A nanobody against the Methylophaga RepL domain protein: which residues matter, and why

Target, plasmid replication protein RepL domain-containing protein from Methylophaga (possibly one domain of it): MSKNDYFSDNHWDRLLDIVISTGQVDDLSTTALDVLNRISDNGDPTTYVSLVQLHELKQKTGKKYSSVFRAISELVQAEIIIHRYDIDASVYMLHPRLIHTLTRMVS
Starting binder, a nanobody of 116 residues: EVKLVESGGGLVQPGGSLRLSCAASGSISDLKYIGWYRQTPGKQRDLVADIDDDGDTDYGDSVKGRFTISRDNTKNTVYLQMNSLKPEDTAVYYCYGILRSFRQYWGQGTQVTVSS

Folding the sequences together gives this model.
């Protein structure tokens, strides 16, 4: 990420800064922060959608499935992401309450 | 909606055993994970054990070999057999469940105290 990333089209790249600035870091496990980073890596900047398999998250974090699953549930419960299992188990979206902040950071 | 109720906590001497039960109001097979966390004052909740919908188990490092999680889908109940208890195991034990949607359900907690 360069100094010009301030104008990046990929809103997910900014997500960790928002989580930090809102103080949610202290309430999330280190696994949840790592999982959030991996979900954001797969994020589509124009749709606020991320496609990532649970297996990929396990592999990338080096954690047990139960730890990864609970980490995702921390993020969902904190209203950072929403899980669209009604579409497919791999589909996550950025929570609407954060989109306003991300839109301001990009524009 | 799932409601979880713990039972079986209490006071026990070091080296003793306890068996915790968690009864669910919905089918426990609808939960991707069901199990137990524990919390001591001033600390975050720590994983004790959980069991997934395929029967695969996972344990926290400090309880491996001493604690055994099991489930009985016909009784809609999960059990935690705690053997060789140590004072360090003193905590409030919470039953928890997580749906495939990642929604969490937590019990009210049951106190386990390991003391002479």
């Amino acid at each position: 990420m360069s100094k010009n990333d301030y104008f990046s089209d990929n809103h997910w790249d900014r997500l960790l800064d928002i989580v930090i600035s809102t103080g949610q870091v202290d309430d999330l496990s280190t696994t949840a922060l790592d999982v959030l980073n991996r979900i954001s890596d797969n994020g589509d900047p124009t749709t606020y959608v991320s496609l990532v398999q649970l297996h990929e998250l396990k592999q990338k974090t080096g954690k047990k499935y139960s730890s990864v699953f609970r980490a995702i549930s921390e993020l969902v419960q904190a209203e950072i992401i929403i899980h669209r299992y009604d579409i497919d188990a791999s589909v996550y979206m950025l929570h609407p309450r954060l989109i306003h902040t991300l839109t301001r950071m990009v524009s | 909606e799932v409601k979880l109720v713990e039972s079986g906590g209490g006071l026990v001497q070091p080296g003793g055993s306890l068996r915790l039960s968690c009864a669910a109001s919905g089918s426990i097979s609808d939960l991707k994970y069901i199990g137990w966390y524990r919390q001591t004052p001033g600390k975050q909740r720590d994983l004790v054990a959980d069991i997934d919908d395929d029967g695969d188990t996972d344990y926290g490092d400090s309880v491996k070999g001493r604690f055994t999680i099991s489930r009985d889908n016909t009784k809609n109940t999960v059990y935690l057999q705690m053997n060789s208890l140590k004072p360090e195991d003193t905590a409030v034990y919470y039953c928890y469940g997580i749906l495939r949607s990642f929604r969490q359900y937590w019990g009210q907690g049951t106190q386990v105290t390991v003391s002479s």

The target surface to keep in mind is mostly helical: Asp26, Thr30, Leu54, Tyr65, Ser66, Ser67, Phe69, Arg70, Ile72, Ser73 and Gln77. His83 lies in a strand, and Leu28, Ser29, Lys64 and Tyr85 lie in loops. It mixes greasy and aromatic side chains with small hydroxyls and two positive charges, Lys64 and Arg70. Residues are numbered sequentially along each chain. Every complex here is modelled and every outcome computed from such models; nothing has been measured. The starting binder has no reliably modelled interface, so its contacts cannot be read. Each mutant is compared with the incumbent, the best design so far.

Does p.Tyr33Phe + p.Asp54Gly + p.Ser101Asn + p.Gln104Met leave the predicted affinity of the binder intact?

Prediction: No, affinity drops, and the incumbent stays. The substitutions fall in CDR1 (33), CDR2 (54) and CDR3 (101 and 104). They remove a hydroxyl, remove a charge, enlarge a polar side chain and replace a polar one with a greasy one. Neither binder has a dependable pose, so the contacts offer no explanation.

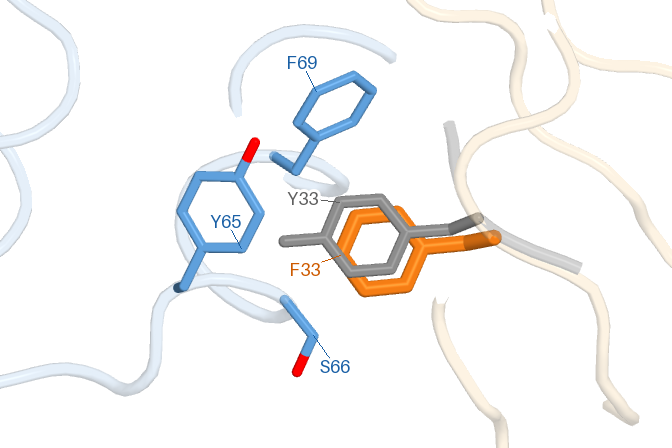
Close-up of p.Tyr33Phe, with the old side chain gray, the new one orange and target residues Tyr65, Ser66 and Phe69 blue. These views use one predicted model apiece and draw its polar contacts as dashes; only those that persist from model to model count as bonds in the text.

Is it true, as my colleague thinks, that the p.Tyr33Asn + p.Tyr59Lys + p.Leu99Phe + p.Phe102Val mutant is predicted to bind more poorly than the incumbent? I would value your opinion.

Prediction: Yes, your colleague is right, and the incumbent stays. Two aromatic rings go from CDR1 and CDR2, while CDR3 gains one at 99 and loses one at 102. With no trustworthy contacts before or after, the cause remains open.

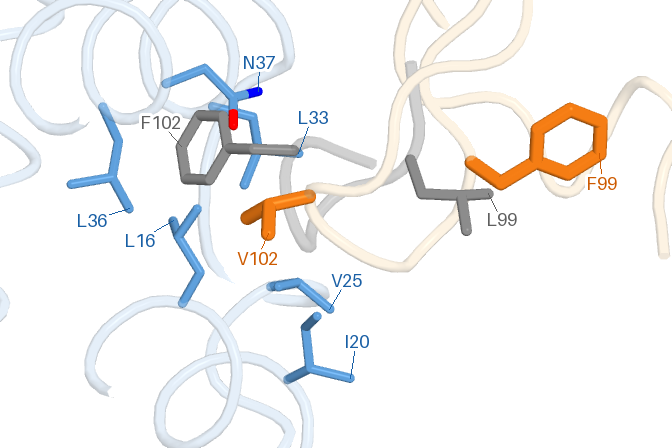
Close-up of p.Leu99Phe and p.Phe102Val, the old binder laid onto the new pose, with target residues Leu16, Ile20, Val25, Leu33, Leu36 and Asn37.

Would the p.Asp58Thr + p.Tyr59Ser mutant be predicted to bind the target better or worse than the incumbent?

Prediction: Worse than the incumbent, which is kept. Both substitutions are in CDR2: one removes a negative charge, the other an aromatic ring. Again the models show no interface firm enough to say what either residue was doing.

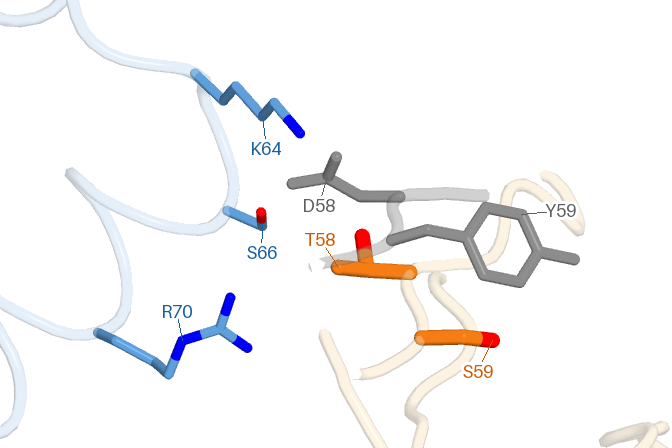
Close-up of p.Asp58Thr and p.Tyr59Ser, with target residues Lys64, Ser66 and Arg70.

Is the p.Tyr96Trp + p.Ser101Asn mutant a poorer predicted binder of the target than the incumbent?

Prediction: No, it is a better binder, and it becomes the incumbent, carrying Trp96 and Asn101 forward. Both sit in CDR3. A readable interface now appears: Trp96 lies against target Ser66 and Arg70, and Asn101 against target Tyr85. The larger aromatic surface of Trp may help, but the two substitutions arrive together and the earlier contacts are unknown.

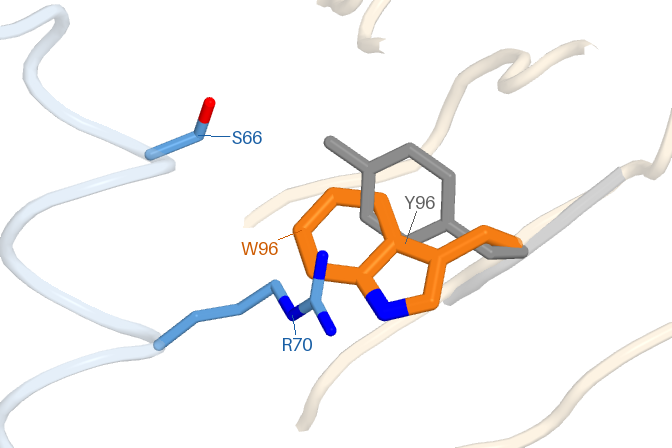
Close-up of p.Tyr96Trp, the old binder laid onto the new pose, with target residues Ser66 and Arg70.

Does the p.Asp50Ile + p.Ile98Val mutant bind the target more tightly, by prediction, than the incumbent does?

Prediction: No, far less tightly, so the incumbent stays. In the incumbent, Asp50 (CDR2) hydrogen-bonds to target Ser66, and Ile98 (CDR3) nestles against target Phe69. The mutant has no reliable interface. Perhaps Ile50, bulkier than Asp and unable to hydrogen-bond through its side chain, suits Ser66 badly; the part played by Val98 cannot be separated.

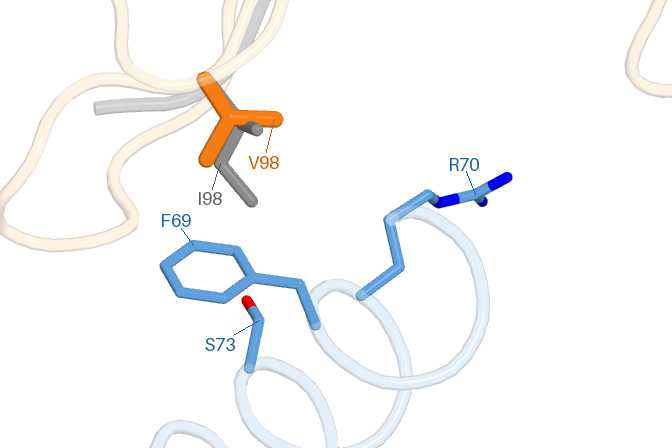
Close-up of p.Ile98Val, the variant laid onto the earlier design's pose, with target residues Phe69, Arg70 and Ser73.

Does p.Tyr33Arg + p.Gln104Glu leave the predicted affinity of the binder intact?

Prediction: No, affinity drops sharply, and the incumbent stays. Tyr33 packs against target Tyr65, Ser66 and Phe69, whereas Gln104 only grazes target Arg70 and Ser73. Neither replacement has a contact that can be trusted. A likely factor is that Arg33 puts a charge where an aromatic ring met other rings, though Glu104 may contribute.

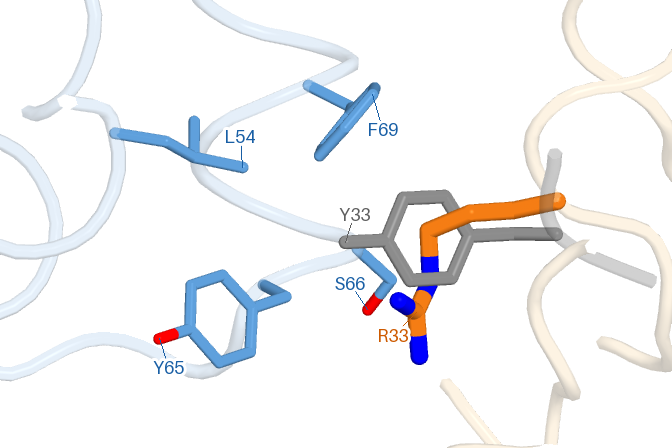
Close-up of p.Tyr33Arg, with target residues Leu54, Tyr65, Ser66 and Phe69.

Is it true, as my colleague thinks, that the p.Lys32Gly + p.Tyr33Asn + p.Asp50Glu + p.Tyr59Asp mutant is predicted to bind more poorly than the incumbent? I would value your opinion.

Prediction: Yes, your colleague is right, and by a wide margin; the incumbent stays. Lys32 and Tyr33 both cover target Phe69, Tyr33 also meets Tyr65 and Ser66, Asp50 hydrogen-bonds to Ser66, and the backbone of Tyr59 hydrogen-bonds to Lys64. None of this can be seen with confidence in the mutant. Losing side-chain bulk at 32 and the ring at 33 probably exposes Phe69, but four substitutions share the result.

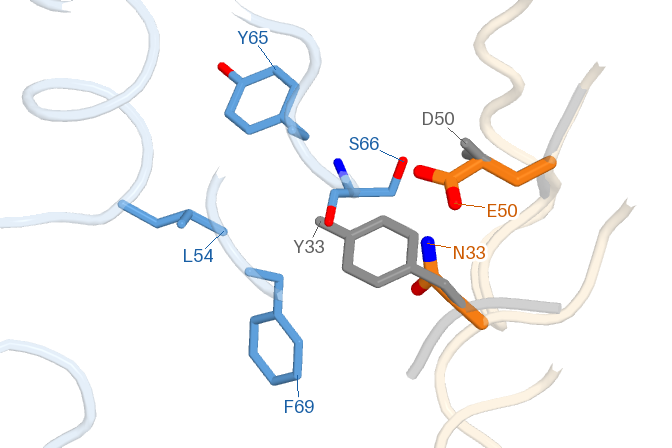
Close-up of p.Tyr33Asn and p.Asp50Glu, the variant laid onto the earlier design's pose, with target residues Leu54, Tyr65, Ser66 and Phe69.

Would the p.Tyr33Asn + p.Leu99Arg mutant be predicted to bind the target better or worse than the incumbent?

Prediction: Far worse than the incumbent, which is kept. Tyr33 packs on target Tyr65, Ser66 and Phe69, and Leu99 (CDR3) lightly touches Phe69. In the mutant the interface is no longer defined. Small polar Asn and charged Arg both seem poor company for Phe69, and the pair does not show which costs more.

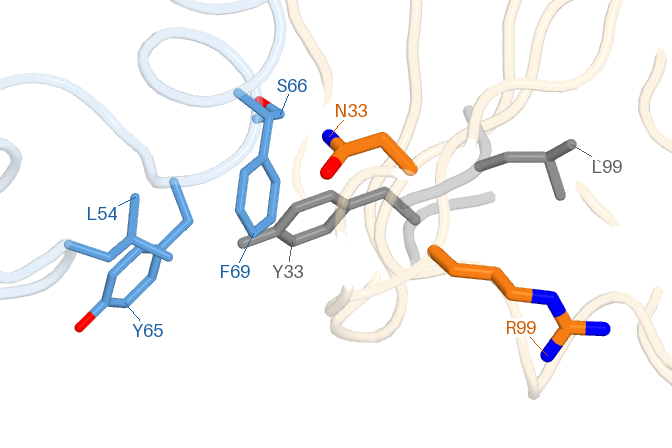
Close-up of p.Tyr33Asn and p.Leu99Arg, with target residues Leu54, Tyr65, Ser66 and Phe69.

Is the p.Tyr33Asn + p.Asp50Thr + p.Asp58Glu + p.Leu99Phe mutant a poorer predicted binder of the target than the incumbent?

Prediction: Yes, a much poorer binder, and the incumbent stays. Besides the roles of Tyr33, Asp50 and Leu99 already described, Asp58 (CDR2) packs against target Lys64 and forms a salt bridge with it. The mutant's contacts are uncertain throughout. Glu58 keeps the negative charge, so charge alone does not secure the interface; the missing ring at 33 is one plausible cause among four.

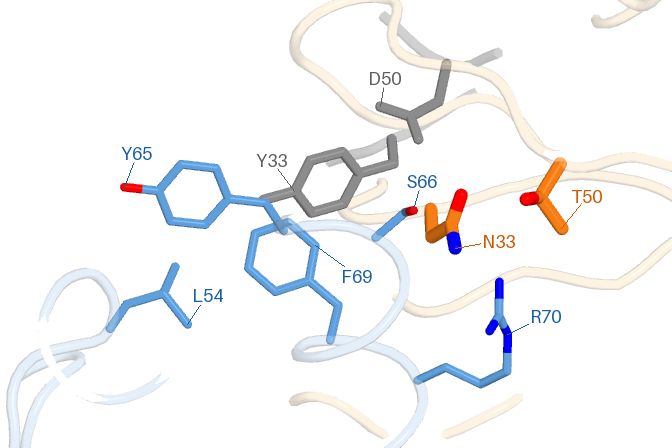
Close-up of p.Tyr33Asn and p.Asp50Thr, with target residues Leu54, Tyr65, Ser66, Phe69 and Arg70.

Does the p.Asp50Gln + p.Asn101Phe mutant bind the target more tightly, by prediction, than the incumbent does?

Prediction: No, far less tightly, so the incumbent stays. Asp50 hydrogen-bonds to target Ser66 and Asn101 rests on target Tyr85, but no dependable contact replaces either. Both newcomers are larger than the residues they replace, so crowding is a reasonable guess, at one position or both.

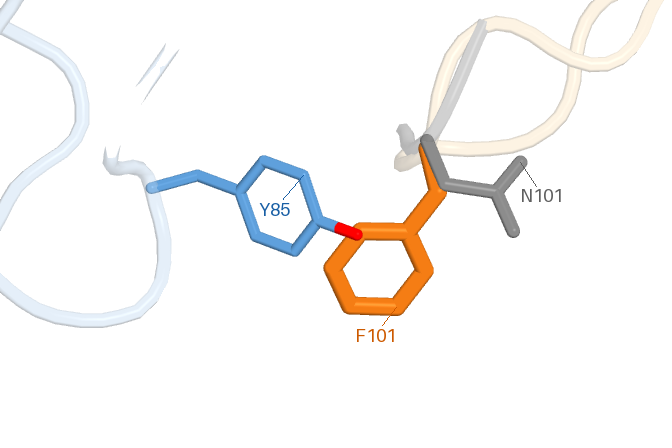
Close-up of p.Asn101Phe, the variant laid onto the earlier design's pose, with target residue Tyr85.

Does p.Asp58Gln + p.Ile98Gln leave the predicted affinity of the binder intact?

Prediction: No, affinity drops sharply, and the incumbent stays. Asp58 packs on and salt-bridges target Lys64, while Ile98 packs on target Phe69. The mutant shows no settled interface. Gln is neutral, so it cannot pair with Lys64 by charge, and it is more polar than Phe69 would favor; either mismatch could be responsible.

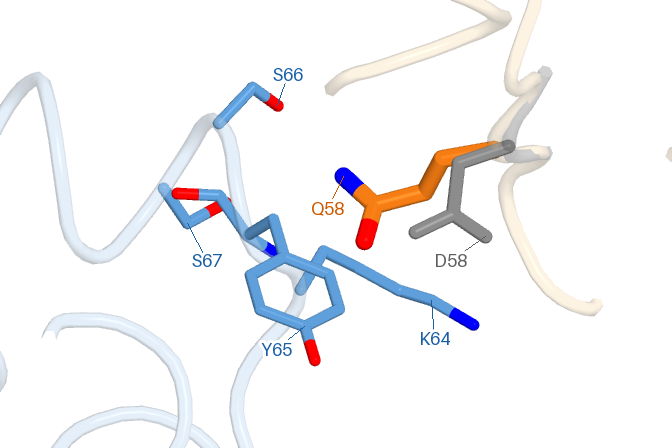
Close-up of p.Asp58Gln, the variant laid onto the earlier design's pose, with target residues Lys64, Tyr65, Ser66 and Ser67.

Is it true, as my colleague thinks, that the p.Tyr33Phe + p.Gln104Asp mutant is predicted to bind more poorly than the incumbent? I would value your opinion.

Prediction: No, it binds more strongly, and it becomes the incumbent with Phe33 and Asp104. Phe33 keeps the packing on target Tyr65, Ser66 and Phe69, so the Tyr hydroxyl seems dispensable for those contacts. Where Gln104 only grazed Arg70 and Ser73, Asp104 packs on Ser73 and hydrogen-bonds to Ser73 and Gln77. That polar match may account for the gain, though no mutant tests it alone.

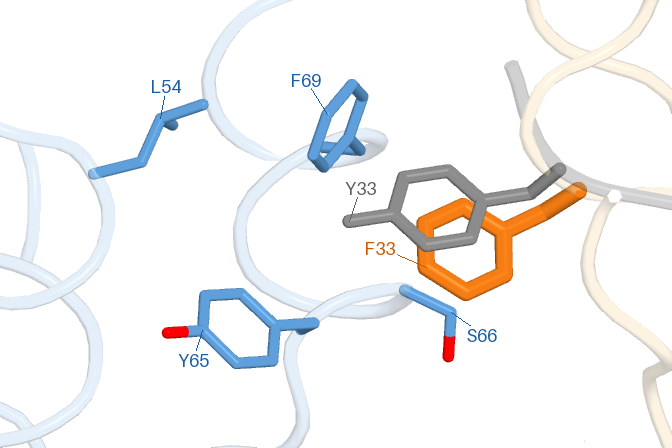
Close-up of p.Tyr33Phe, with target residues Leu54, Tyr65, Ser66 and Phe69.

Would the p.Phe33Tyr + p.Asp50Ala + p.Asp52Ser + p.Arg100Pro mutant be predicted to bind the target better or worse than the incumbent?

Prediction: Better than the incumbent, so all four substitutions are carried forward. Tyr33 keeps the packing of Phe33, residue 52 (CDR2) has no steady contact either way, and Pro100 (CDR3) touches target Phe69 and Tyr85 as lightly as Arg100 did. Ala50 gives up the hydrogen bond to Ser66 and only brushes it. Meanwhile Asp58 gains hydrogen bonds to the side chain and backbone of Ser66 but loses its salt bridge with Lys64, and the backbone of Arg45 gains a hydrogen bond to target Arg70. Small Ala50 may make room for this rearrangement, but the credit cannot be divided.

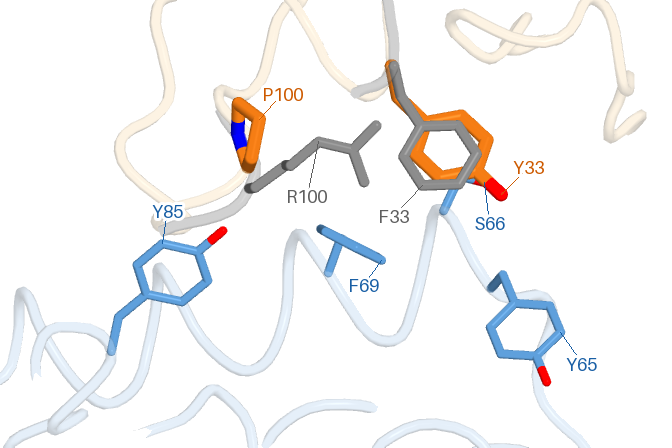
Close-up of p.Phe33Tyr and p.Arg100Pro, with target residues Tyr65, Ser66, Phe69 and Tyr85.

Is the p.Asp54Gly + p.Gly55Asp mutant a poorer predicted binder of the target than the incumbent?

Prediction: No, an equivalent binder, and the incumbent stays. Neither CDR2 position has a steady target contact before or after. The swap moves a negative charge by one residue without changing the total, which fits the lack of effect.

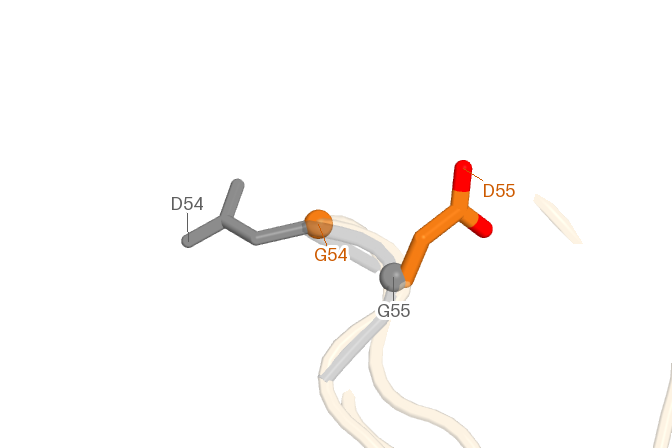
Close-up of p.Asp54Gly and p.Gly55Asp, with no target residue close enough to be drawn.

Does the p.Tyr33Arg + p.Leu99Phe + p.Asn101Ile + p.Asp104Val mutant bind the target more tightly, by prediction, than the incumbent does?

Prediction: No, far less tightly, so the incumbent stays. At stake are the packing of Tyr33 on target Tyr65, Ser66 and Phe69, the light touch of Leu99 on Phe69, the contact of Asn101 with Tyr85, and the hydrogen bonds of Asp104 to Ser73 and Gln77. The mutant has no confident counterpart to any of them. Val104 cannot hydrogen-bond through its side chain, a probable loss, but not one that can be weighed apart from the other three.

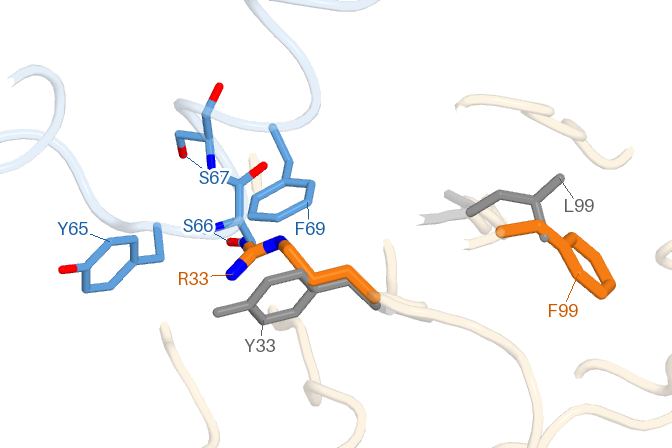
Close-up of p.Tyr33Arg and p.Leu99Phe, the variant laid onto the earlier design's pose, with target residues Tyr65, Ser66, Ser67 and Phe69.

Does p.Asp58Tyr + p.Asp104Ser leave the predicted affinity of the binder intact?

Prediction: No, affinity drops sharply, and the incumbent stays. Asp58 packs on target Lys64 and Ser66 and hydrogen-bonds to Ser66, while Asp104 packs on Ser73 and hydrogen-bonds to Ser73 and Gln77. The mutant's interface cannot be relied on. Tyr58 is much bulkier than Asp and Ser104 is shorter, so both may fit these small polar spots less well.

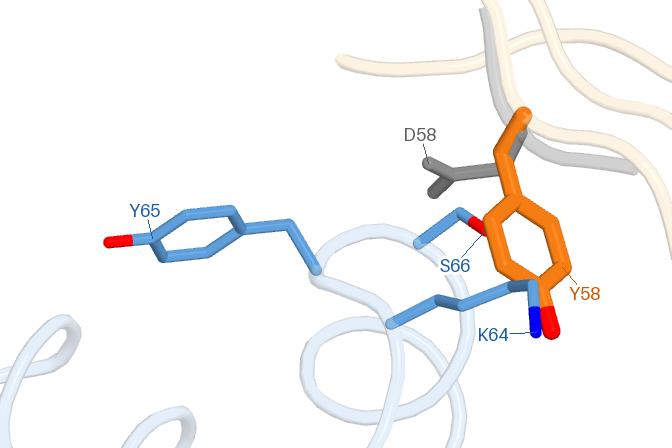
Close-up of p.Asp58Tyr, the variant laid onto the earlier design's pose, with target residues Lys64, Tyr65 and Ser66.

Is it true, as my colleague thinks, that the p.Ile98Val + p.Leu99Phe + p.Pro100Arg + p.Phe102Glu mutant is predicted to bind more poorly than the incumbent? I would value your opinion.

Prediction: Yes, your colleague is right, and the gap is large; the incumbent stays. Phe102 (CDR3) packs on target Phe69, Ile72 and His83, and its backbone hydrogen-bonds to Ser73. Ile98 packs on Phe69, which Leu99 and Pro100 touch lightly. No contact survives with confidence. A charged Glu102 in place of an aromatic ring is a likely burden beside Phe69 and Ile72, although the other three substitutions may add to it.

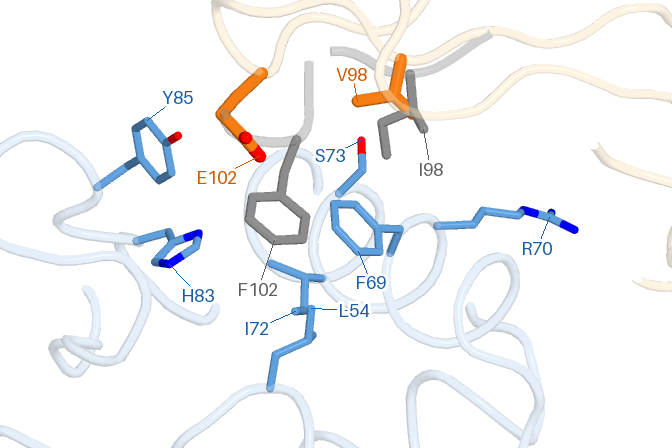
Close-up of p.Ile98Val and p.Phe102Glu, the variant laid onto the earlier design's pose, with target residues Leu54, Phe69, Arg70, Ile72, Ser73, His83 and Tyr85.

The best design overall is therefore the incumbent that gained Ala50, Ser52 and Pro100, which also carries Trp96, Asn101 and Asp104 and has Tyr at 33, as at the start. It is predicted to bind far better than the starting binder, through an interface modelled with moderate confidence.

Best design: EVKLVESGGGLVQPGGSLRLSCAASGSISDLKYIGWYRQTPGKQRDLVAAISDDGDTDYGDSVKGRFTISRDNTKNTVYLQMNSLKPEDTAVYYCWGILPNFRDYWGQGTQVTVSS

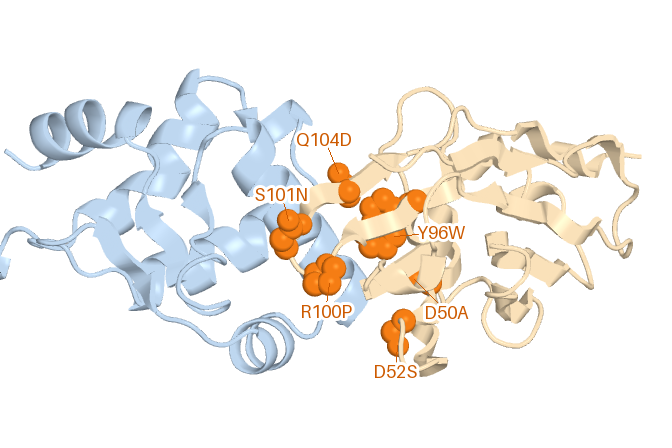
The whole final complex, with the target pale blue, the binder pale orange and the side chains that differ from the start shown as orange spheres.

What does this target want from a binder? The predictions favor a greasy, aromatic center around target Phe69. Position 33 calls for an aromatic ring: Tyr and Phe both serve in improved designs, while Asn and Arg appear only in mutants that fare worse. Ile98 and Phe102 supply further nonpolar cover, and polar or charged replacements there are best avoided; even Val appears only in losing combinations. Trp96, with framework residues Tyr37 and Trp106, packs on target Arg70.

Around this center, the predictions favor short acids. Asp58 serves Ser66 and Lys64, and Asp104 serves Ser73 and Gln77; none of the replacements tried at either position improves on Asp. Framework Asp61 adds a salt bridge with Lys64. Asn101 suits Tyr85 better than bulky Phe or Ile appears to. At position 50, small Ala is accepted although Asp's hydrogen bond is lost, whereas Ile, Glu, Gln and Thr all sit in losing mutants. Positions 54 and 55 tolerate a swap and look free to vary. Most substitutions were tried in company, so these preferences are leads to test one at a time, not settled rules.